User: An arginine stands out from a helix on my target, with a hydrophobic patch beside it. The protein is a type II toxin-antitoxin system RelE/ParE family toxin from Pseudomonadota, and the binder is a nanobody.

Target: MTRSVEFKPAAQGDIAVAFAWYEAQRTGLGAEFLRAIATARDQLAHSADRYPVTRGVFRWIKLRRFPYALHFDIVADGVRVHACLHFRQSPTRWPGA

Starting nanobody: QVQLVESGGGLVQSGDSLRLSCTASGRTSDIILTGWYRQAPGKRRELVADITSGGRTSYADSVKGRFTISRDNTKDTVYLQMNSLKPEDTAVYYCNAITLSNLRQYWGKGTQVTVSS

Co-folded model of the target and the binder:
């Protein structure tokens, strides 16, 4: 059975900022970034509990080809994605910090 | 939710043109990316072209200059104009959309394009 996956407003904002940056670098690169997120979202829908808790209740999954991770928690009937952060961003910006 | 229906496939001769349509229904204002993929027998599904909600397009190298993706927002329809078709363009063509609220992918059932030499 699959879990619902919700992207919280902060995560949507993170994605929008990164998308705009990648589109400015090369036409089509933002689309590739969105596809990497969609792939990770599908993995969370099926297998979120495979990703260990790293801080408080939060877990993360890294994107294919891009130096970003989705930070999420698991709740009774779903997954909540709280942030999409570049690896070089400070750990203090991780959810729960 | 989004549903996607492709149409416009068929059998054509090398050098011919064909226009595919992908019509979306449901929460179509949530779509941020629509793309055309294709899959030939025995091959992996590959991206052909895509268009963002902002109108930016991109193309696979194998189709640049021959294929054009476009969108008609009044009909919730994305088109793939395929010119100068070659036998290697033979495939099932699939429409794909990604929605912003959940970053989920949606797929159509596909439409067959066959290009004879």
């Amino acid at each position: 059975m699959t879990r619902s996956v919700e992207f919280k407003p902060a995560a949507q904002g993170d994605i929008a900022v990164a998308f705009a940056w990648y589109e400015a670098q090369r036409t089509g690169l933002g689309a590739e970034f969105l596809r990497a997120i969609a792939t990770a979202r599908d993995q969370l829908a099926h297998s979120a509990d495979r990703y260990p808790v790293t801080r408080g209740v939060f877990r993360w999954i890294k994107l294919r080809r891009f130096p970003y991770a989705l930070h999420f928690d698991i709740v009774a009937d779903g997954v909540r994605v709280h942030a999409c952060l570049h690896f070089r961003q400070s750990p203090t910006r991780w959810p729960g910090a | 939710q989004v549903q996607l229906v492709e149409s416009g496939g068929g059998l054509v001769q090398s050098g011919d043109s064909l226009r595919l349509s992908c019509t979306a229904s449901g929460r179509t204002s949530d779509i941020i990316l629509t793309g055309w993929y294709r899959q030939a027998p025995g091959k992996r599904r590959e991206l052909v072209a895509d268009i963002t909600s902002g109108g930016r397009t991109s193309y696979a190298d194998s189709v640049k200059g021959r294929f054009t993706i476009s969108r008609d927002n009044t009909k919730d329809t994305v088109y793939l104009q395929m010119n100068s078709l070659k036998p290697e363009d033979t495939a099932v063509y699939y429409c794909n959309a990604i929605t912003l609220s959940n970053l989920r992918q949606y797929w159509g059932k596909g439409t067959q394009v066959t290009v004879s030499s």

How do they meet?

Advisor: All structures and binding outcomes here are computed estimates, and none has been measured. Numbering runs sequentially along each chain, without an antibody scheme.

That arginine is the target's R35. It forms a salt bridge with the binder's D50, hydrogen-bonds to Y37 and lies against L47 and I98. Nearby, the binder's CDR1 covers target A31 and L34, CDR2 reaches F19 and E23, and CDR3 meets F7, I15, I37, A38 and R41.

User: What does I32Y do in the binder's CDR1?

Advisor: Predicted affinity is much lower. I32 rests on target L34, and tyrosine adds F19, which binder L33 now touches too. However, the binder's D50 and I98 both lose their hold on target R35. The larger ring may shift the binder, trading a salt bridge for extra hydrophobic contact.

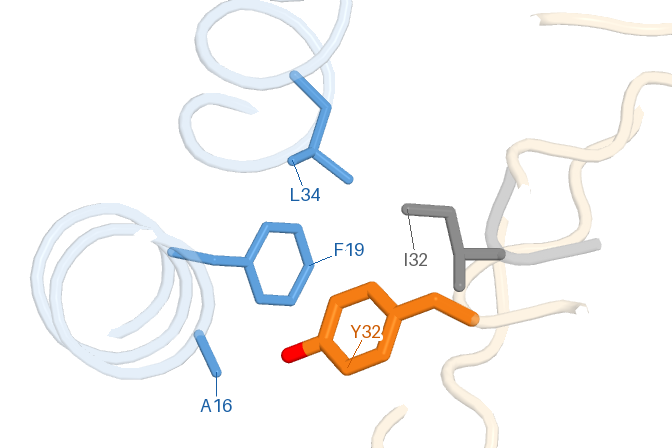
I32Y beside target A16, F19 and L34, with the old side chain gray, the new one orange and target residues blue. In every panel, a dashed line is a polar contact in that particular model; the text follows the consensus of the predictions, so the two can differ.

User: How about I98A with L103W, both in CDR3?

Advisor: This mutant is predicted to bind far worse. Originally I98 lies against target R35, and L103 against F7, I15 and I37. The mutant cannot be placed reliably. Alanine may remove support, or tryptophan may crowd the patch, but their effects cannot be separated.

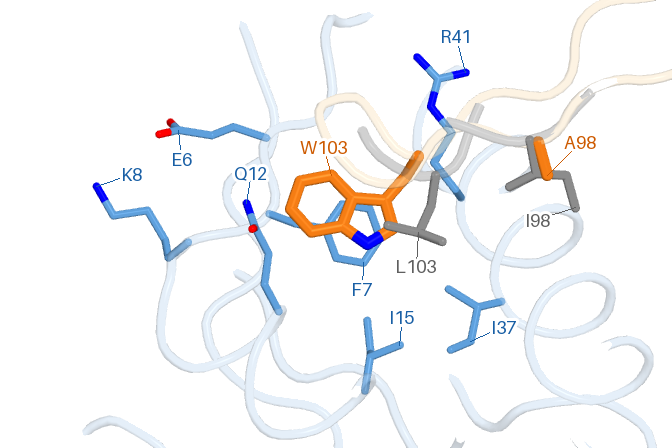
L103W and I98A laid onto the earlier pose, near target F7, I15, I37 and R41.

User: And L100S, in the same loop?

Advisor: It is predicted to be deleterious. L100 only grazes target Q12, and serine keeps no consistent contact, although binder R56 gains one with target T27. So small a loss explains little, but hydrophobic bulk may be useful here.

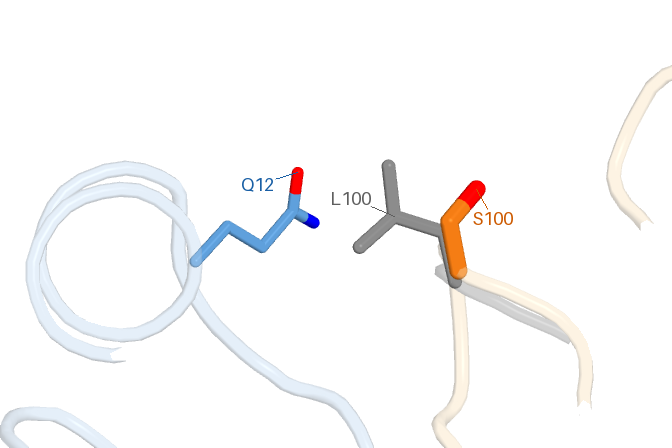
L100S next to target Q12.

User: What if L103 becomes a glutamate, L103E?

Advisor: Predicted affinity is lower. The binder adopts a different pose, in which E103 touches target A38 and forms a salt bridge with R41, leaving the leucine's partners F7, I15 and I37. The charge pair apparently cannot repay the lost hydrophobic burial.

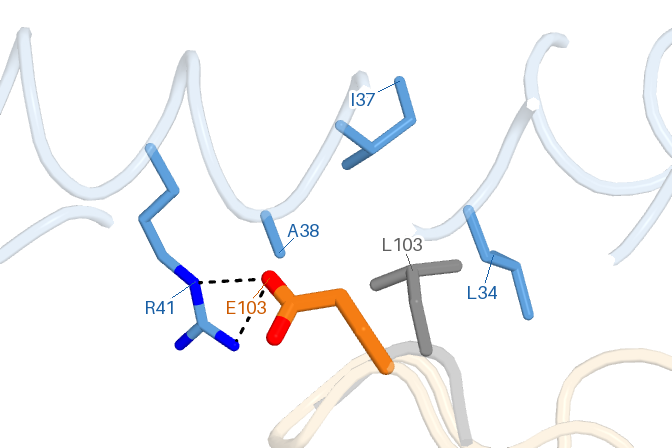
L103E near target L34, I37, A38 and R41, with the old binder laid onto the new pose.

User: Back in CDR1, what about I32P?

Advisor: The mutant is predicted to bind worse. Proline keeps the isoleucine's contact with target L34 and adds F19, so the contacts do not account for the result. Its restricted backbone may suit the loop poorly.

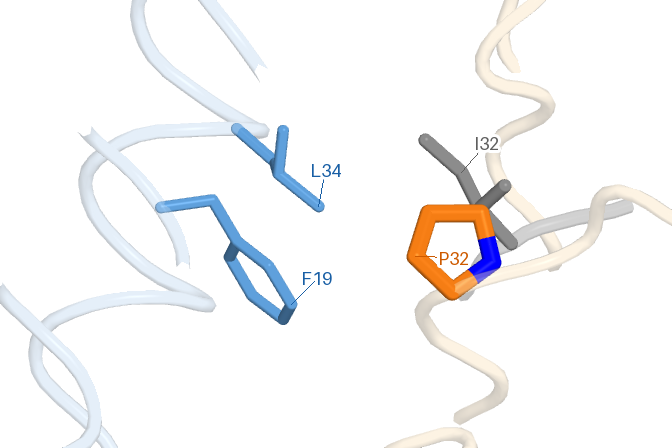
I32P beside target F19 and L34.

User: How does S58P in CDR2 fare with N102I in CDR3?

Advisor: Together they are predicted to be deleterious. Proline turns a faint contact with target G28 into a firmer one, while position 102 still just brushes V5, F7 and R41. Binder Y37 also settles against target R35, and N96 gains a hydrogen bond to it. These gains leave the decline unexplained, and neither mutation can be singled out.

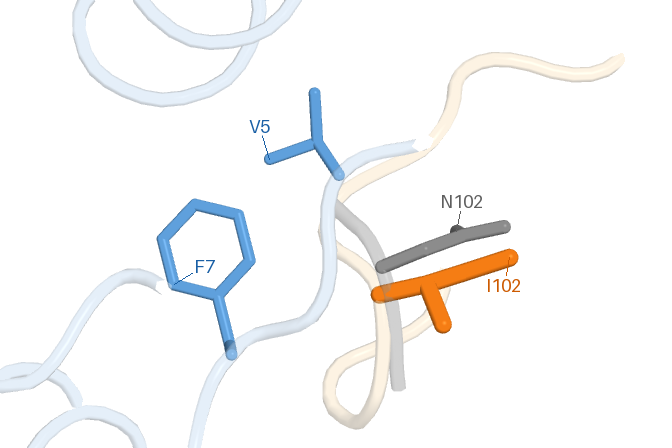
N102I near target V5 and F7.

User: What happens with L33Y in CDR1?

Advisor: Predicted affinity is far lower. L33 sits against target A31 and L34. Tyrosine keeps A31 and hydrogen-bonds to R35, but loses L34. This suggests that a close aliphatic fit matters more here than an added polar bond.

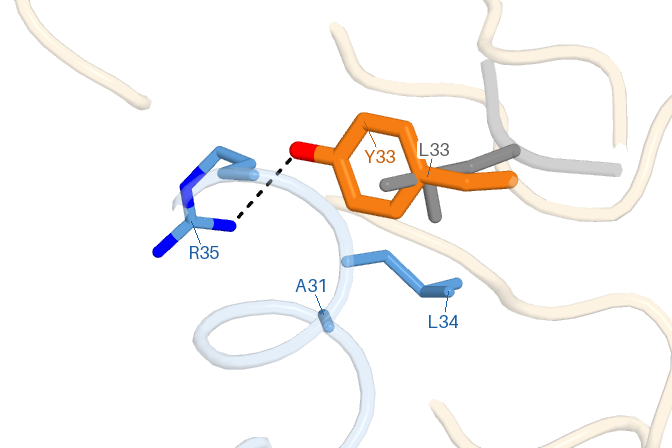
L33Y among target A31, L34 and R35.

User: And N102R?

Advisor: It is predicted to be neutral. Arginine, like asparagine, only skims target V5, F7 and R41, so this position probably has room for a long polar side chain.

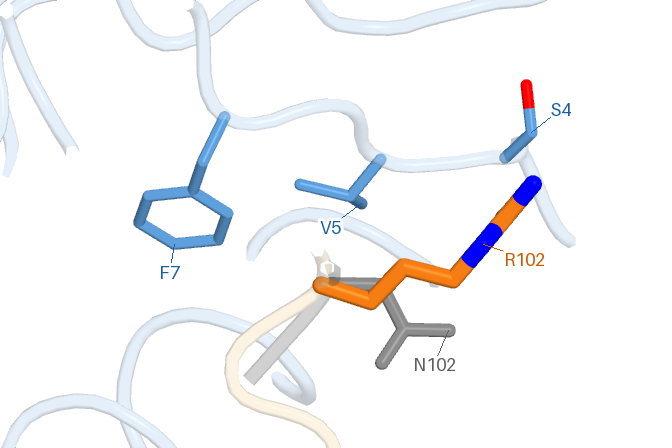
N102R near target S4, V5 and F7.

User: What about T57N in CDR2?

Advisor: Predicted affinity is essentially unchanged. Both small polar residues make only glancing contact with target T27, leaving little to gain or lose.

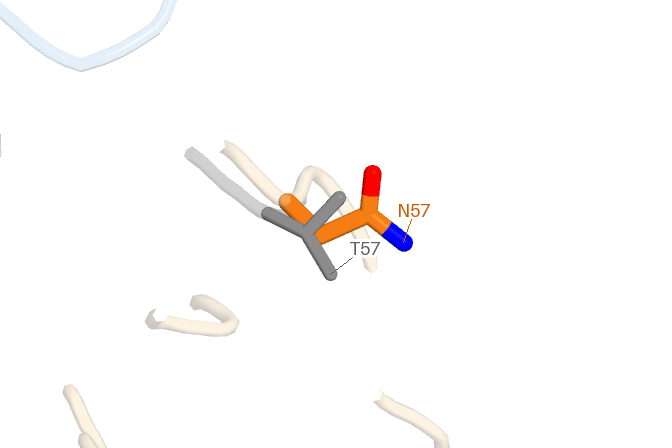
T57N, with no target residue close enough to be drawn.

User: The binder's R104, in CDR3, lies near target R41. What does R104L do?

Advisor: That mutant is predicted to bind much worse, and its placement is uncertain. R104 rests against R41 despite their shared positive charge. Arginines can stack their flat guanidinium groups, so leucine may remove a useful contact along with any repulsion.

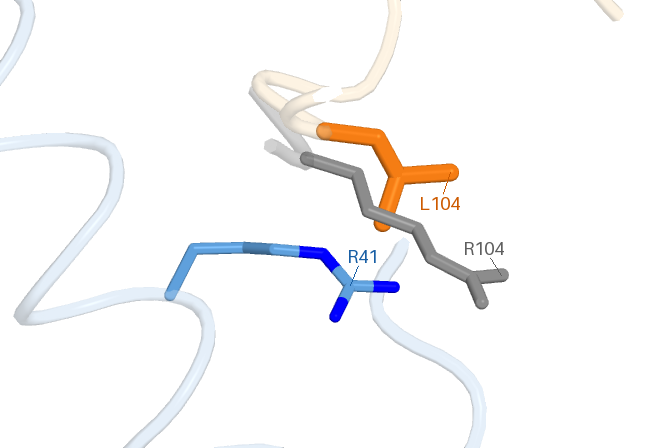
R104L beside target R41.

User: And L33I together with R104H?

Advisor: The pair is predicted to be strongly deleterious. No dependable pose shows what replaces the contacts of L33 with target A31 and L34, or of R104 with R41. Isoleucine branches closer to the backbone than leucine, and histidine is shorter than arginine, so either could disturb the fit.

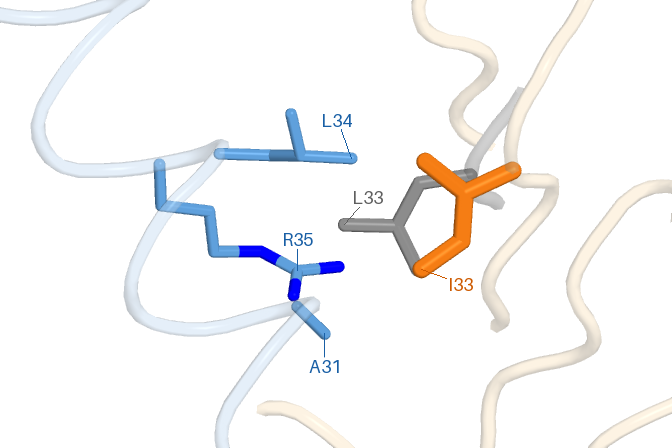
L33I beside target A31, L34 and R35.

User: What does L33N do by itself?

Advisor: Predicted affinity is much lower, and the binding mode is unresolved. Asparagine is near leucine in size, but its polar amide is a poor partner for target A31 and L34. Like the tyrosine result, this suggests that the spot prefers leucine's shape and hydrophobicity.

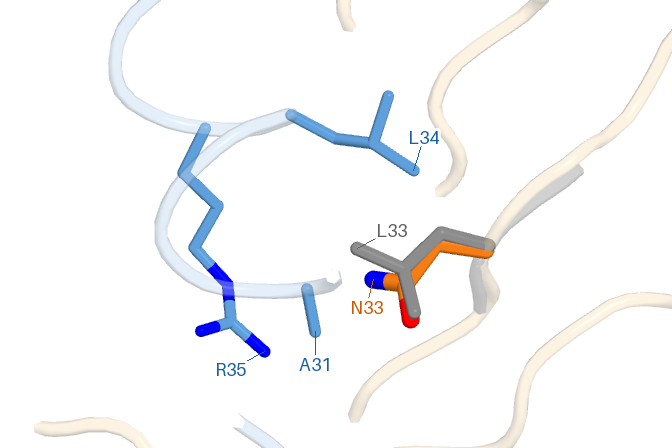
L33N laid onto the earlier pose, near target A31, L34 and R35.

User: How about S101V with N102P in CDR3?

Advisor: This mutant is predicted to bind far worse. S101 lightly touches target F7 and Q12, and N102 brushes V5, F7 and R41, but the mutant has no trustworthy pose to compare. Valine and proline both limit backbone freedom, so either or both may distort the loop.

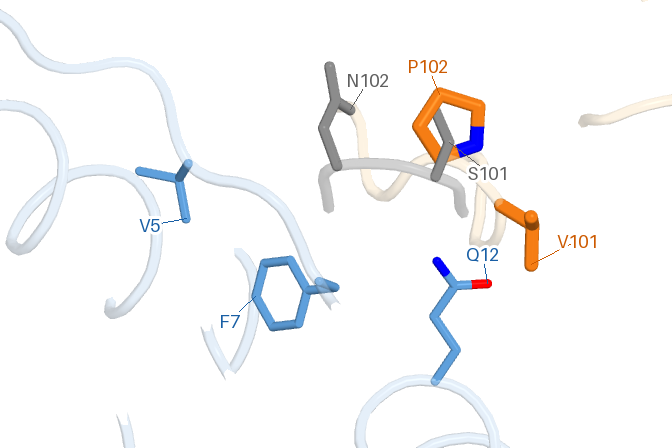
S101V and N102P near target V5, F7 and Q12.

User: What does R56S do in CDR2?

Advisor: Predicted affinity is higher, and this mutant replaces the starting sequence as the working design. The arginine's salt bridge with target E23 becomes a hydrogen bond from serine. Contacts alone do not explain the gain, though a short side chain may keep the polar link with less flexibility to give up.

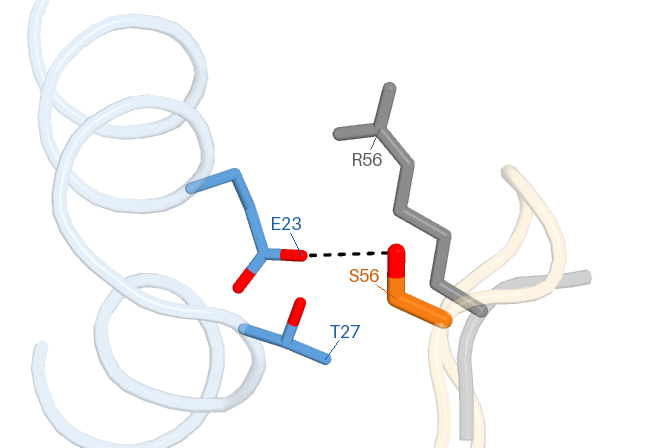
R56S beside target E23 and T27.

User: On that background, what about L103F?

Advisor: It is predicted to be beneficial and joins R56S in the working design. Phenylalanine keeps the leucine's contacts with target F7, I15 and I37 and also reaches L34. Binder L33 and Y37 gain contact with target R35, including a hydrogen bond from Y37, while T52 leaves F19. The ring probably fills the hydrophobic patch more completely.

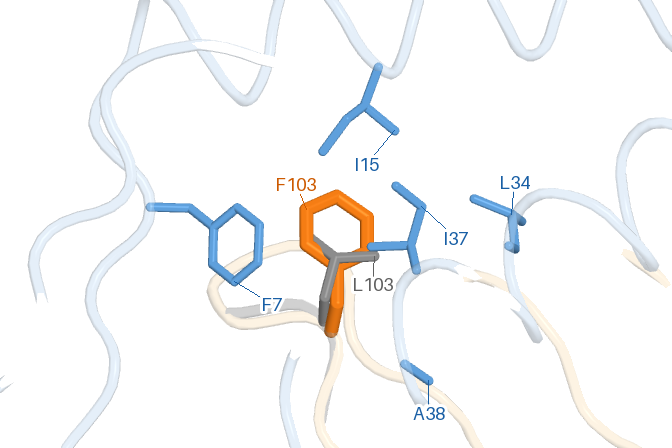
L103F among target F7, I15, L34, I37 and A38.

User: And I98L combined with N102I?

Advisor: Predicted affinity is far lower than the working design's, so neither is kept. I98 lies against target R35 and A38, whereas leucine keeps A38 and exchanges R35 for L34. I102, at a previously marginal position, gains a backbone hydrogen bond to target R41, but binder S101 loses its own to Q12. The loop may be shifting, though neither mutation is tested alone.

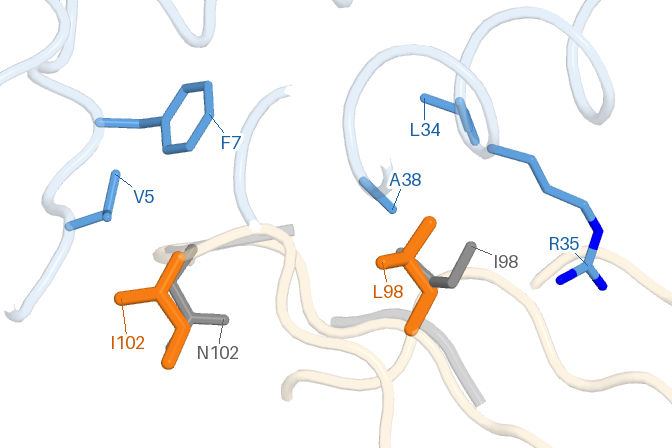
I98L and N102I near target V5, F7, L34, R35 and A38.

User: What about I32S with L100W?

Advisor: This mutant is predicted to bind better, and both mutations enter the working design. Serine largely gives up the isoleucine's contact with target L34. Tryptophan spreads over A16, F19 and L34, where leucine only grazed Q12. Binder T52 regains target F19, while N96 loses a hydrogen bond to R35. The small serine may make room for the indole, but the credit belongs to the pair.

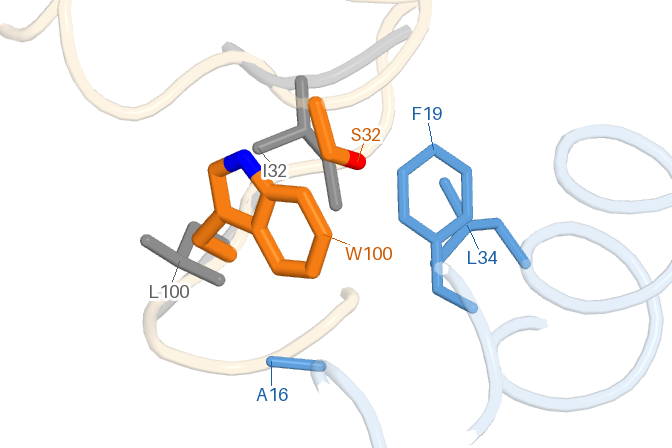
L100W and I32S beside target A16, F19 and L34.

User: Which design is best overall?

Advisor: The one carrying I32S, R56S, L100W and L103F. It is predicted to bind far better than the starting nanobody, and its interface is modelled with confidence.

Final nanobody: QVQLVESGGGLVQSGDSLRLSCTASGRTSDISLTGWYRQAPGKRRELVADITSGGSTSYADSVKGRFTISRDNTKDTVYLQMNSLKPEDTAVYYCNAITWSNFRQYWGKGTQVTVSS

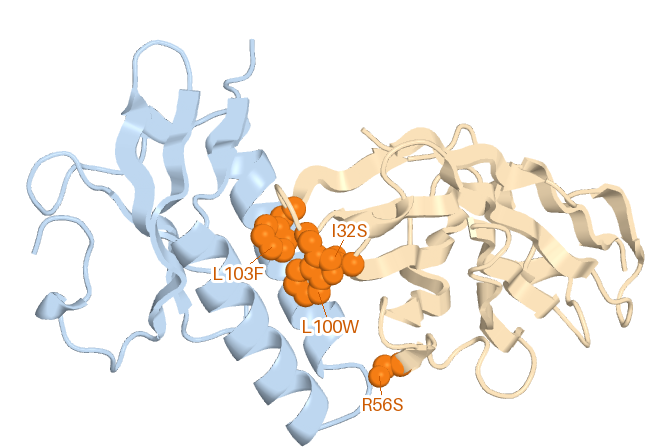
The whole final complex, with the target pale blue, the binder pale orange and side chains that differ from the start as orange spheres.

User: So what does this target want from a binder?

Advisor: The predictions favor hydrophobic coverage around an intact salt bridge. Target R35 pairs with the binder's acidic D50, flanked by aliphatic L47 and I98. Binder F103 covers target F7, I15, L34 and I37, and W100, accompanied by a small S32, covers A16, F19 and L34. Leucine is preferred at binder position 33, against target A31 and L34.

Around that core, the predictions favor serine at 56 facing target E23 and arginine at 104 against R41. The best design also has hydrogen bonds from S101 to target Q12, through the backbone, and from Q105 to D42. Binder position 57 tolerates asparagine, and 102 tolerates arginine.

They argue against glutamate at 103, serine at 100, leucine at 104, tyrosine or proline at 32, and tyrosine or asparagine at 33. Changes at 98 and prolines at 58 or 102 also warrant caution, though they appear only in pairs. An added contact is not expected to help much if it costs the hydrophobic fit or the hold on target R35.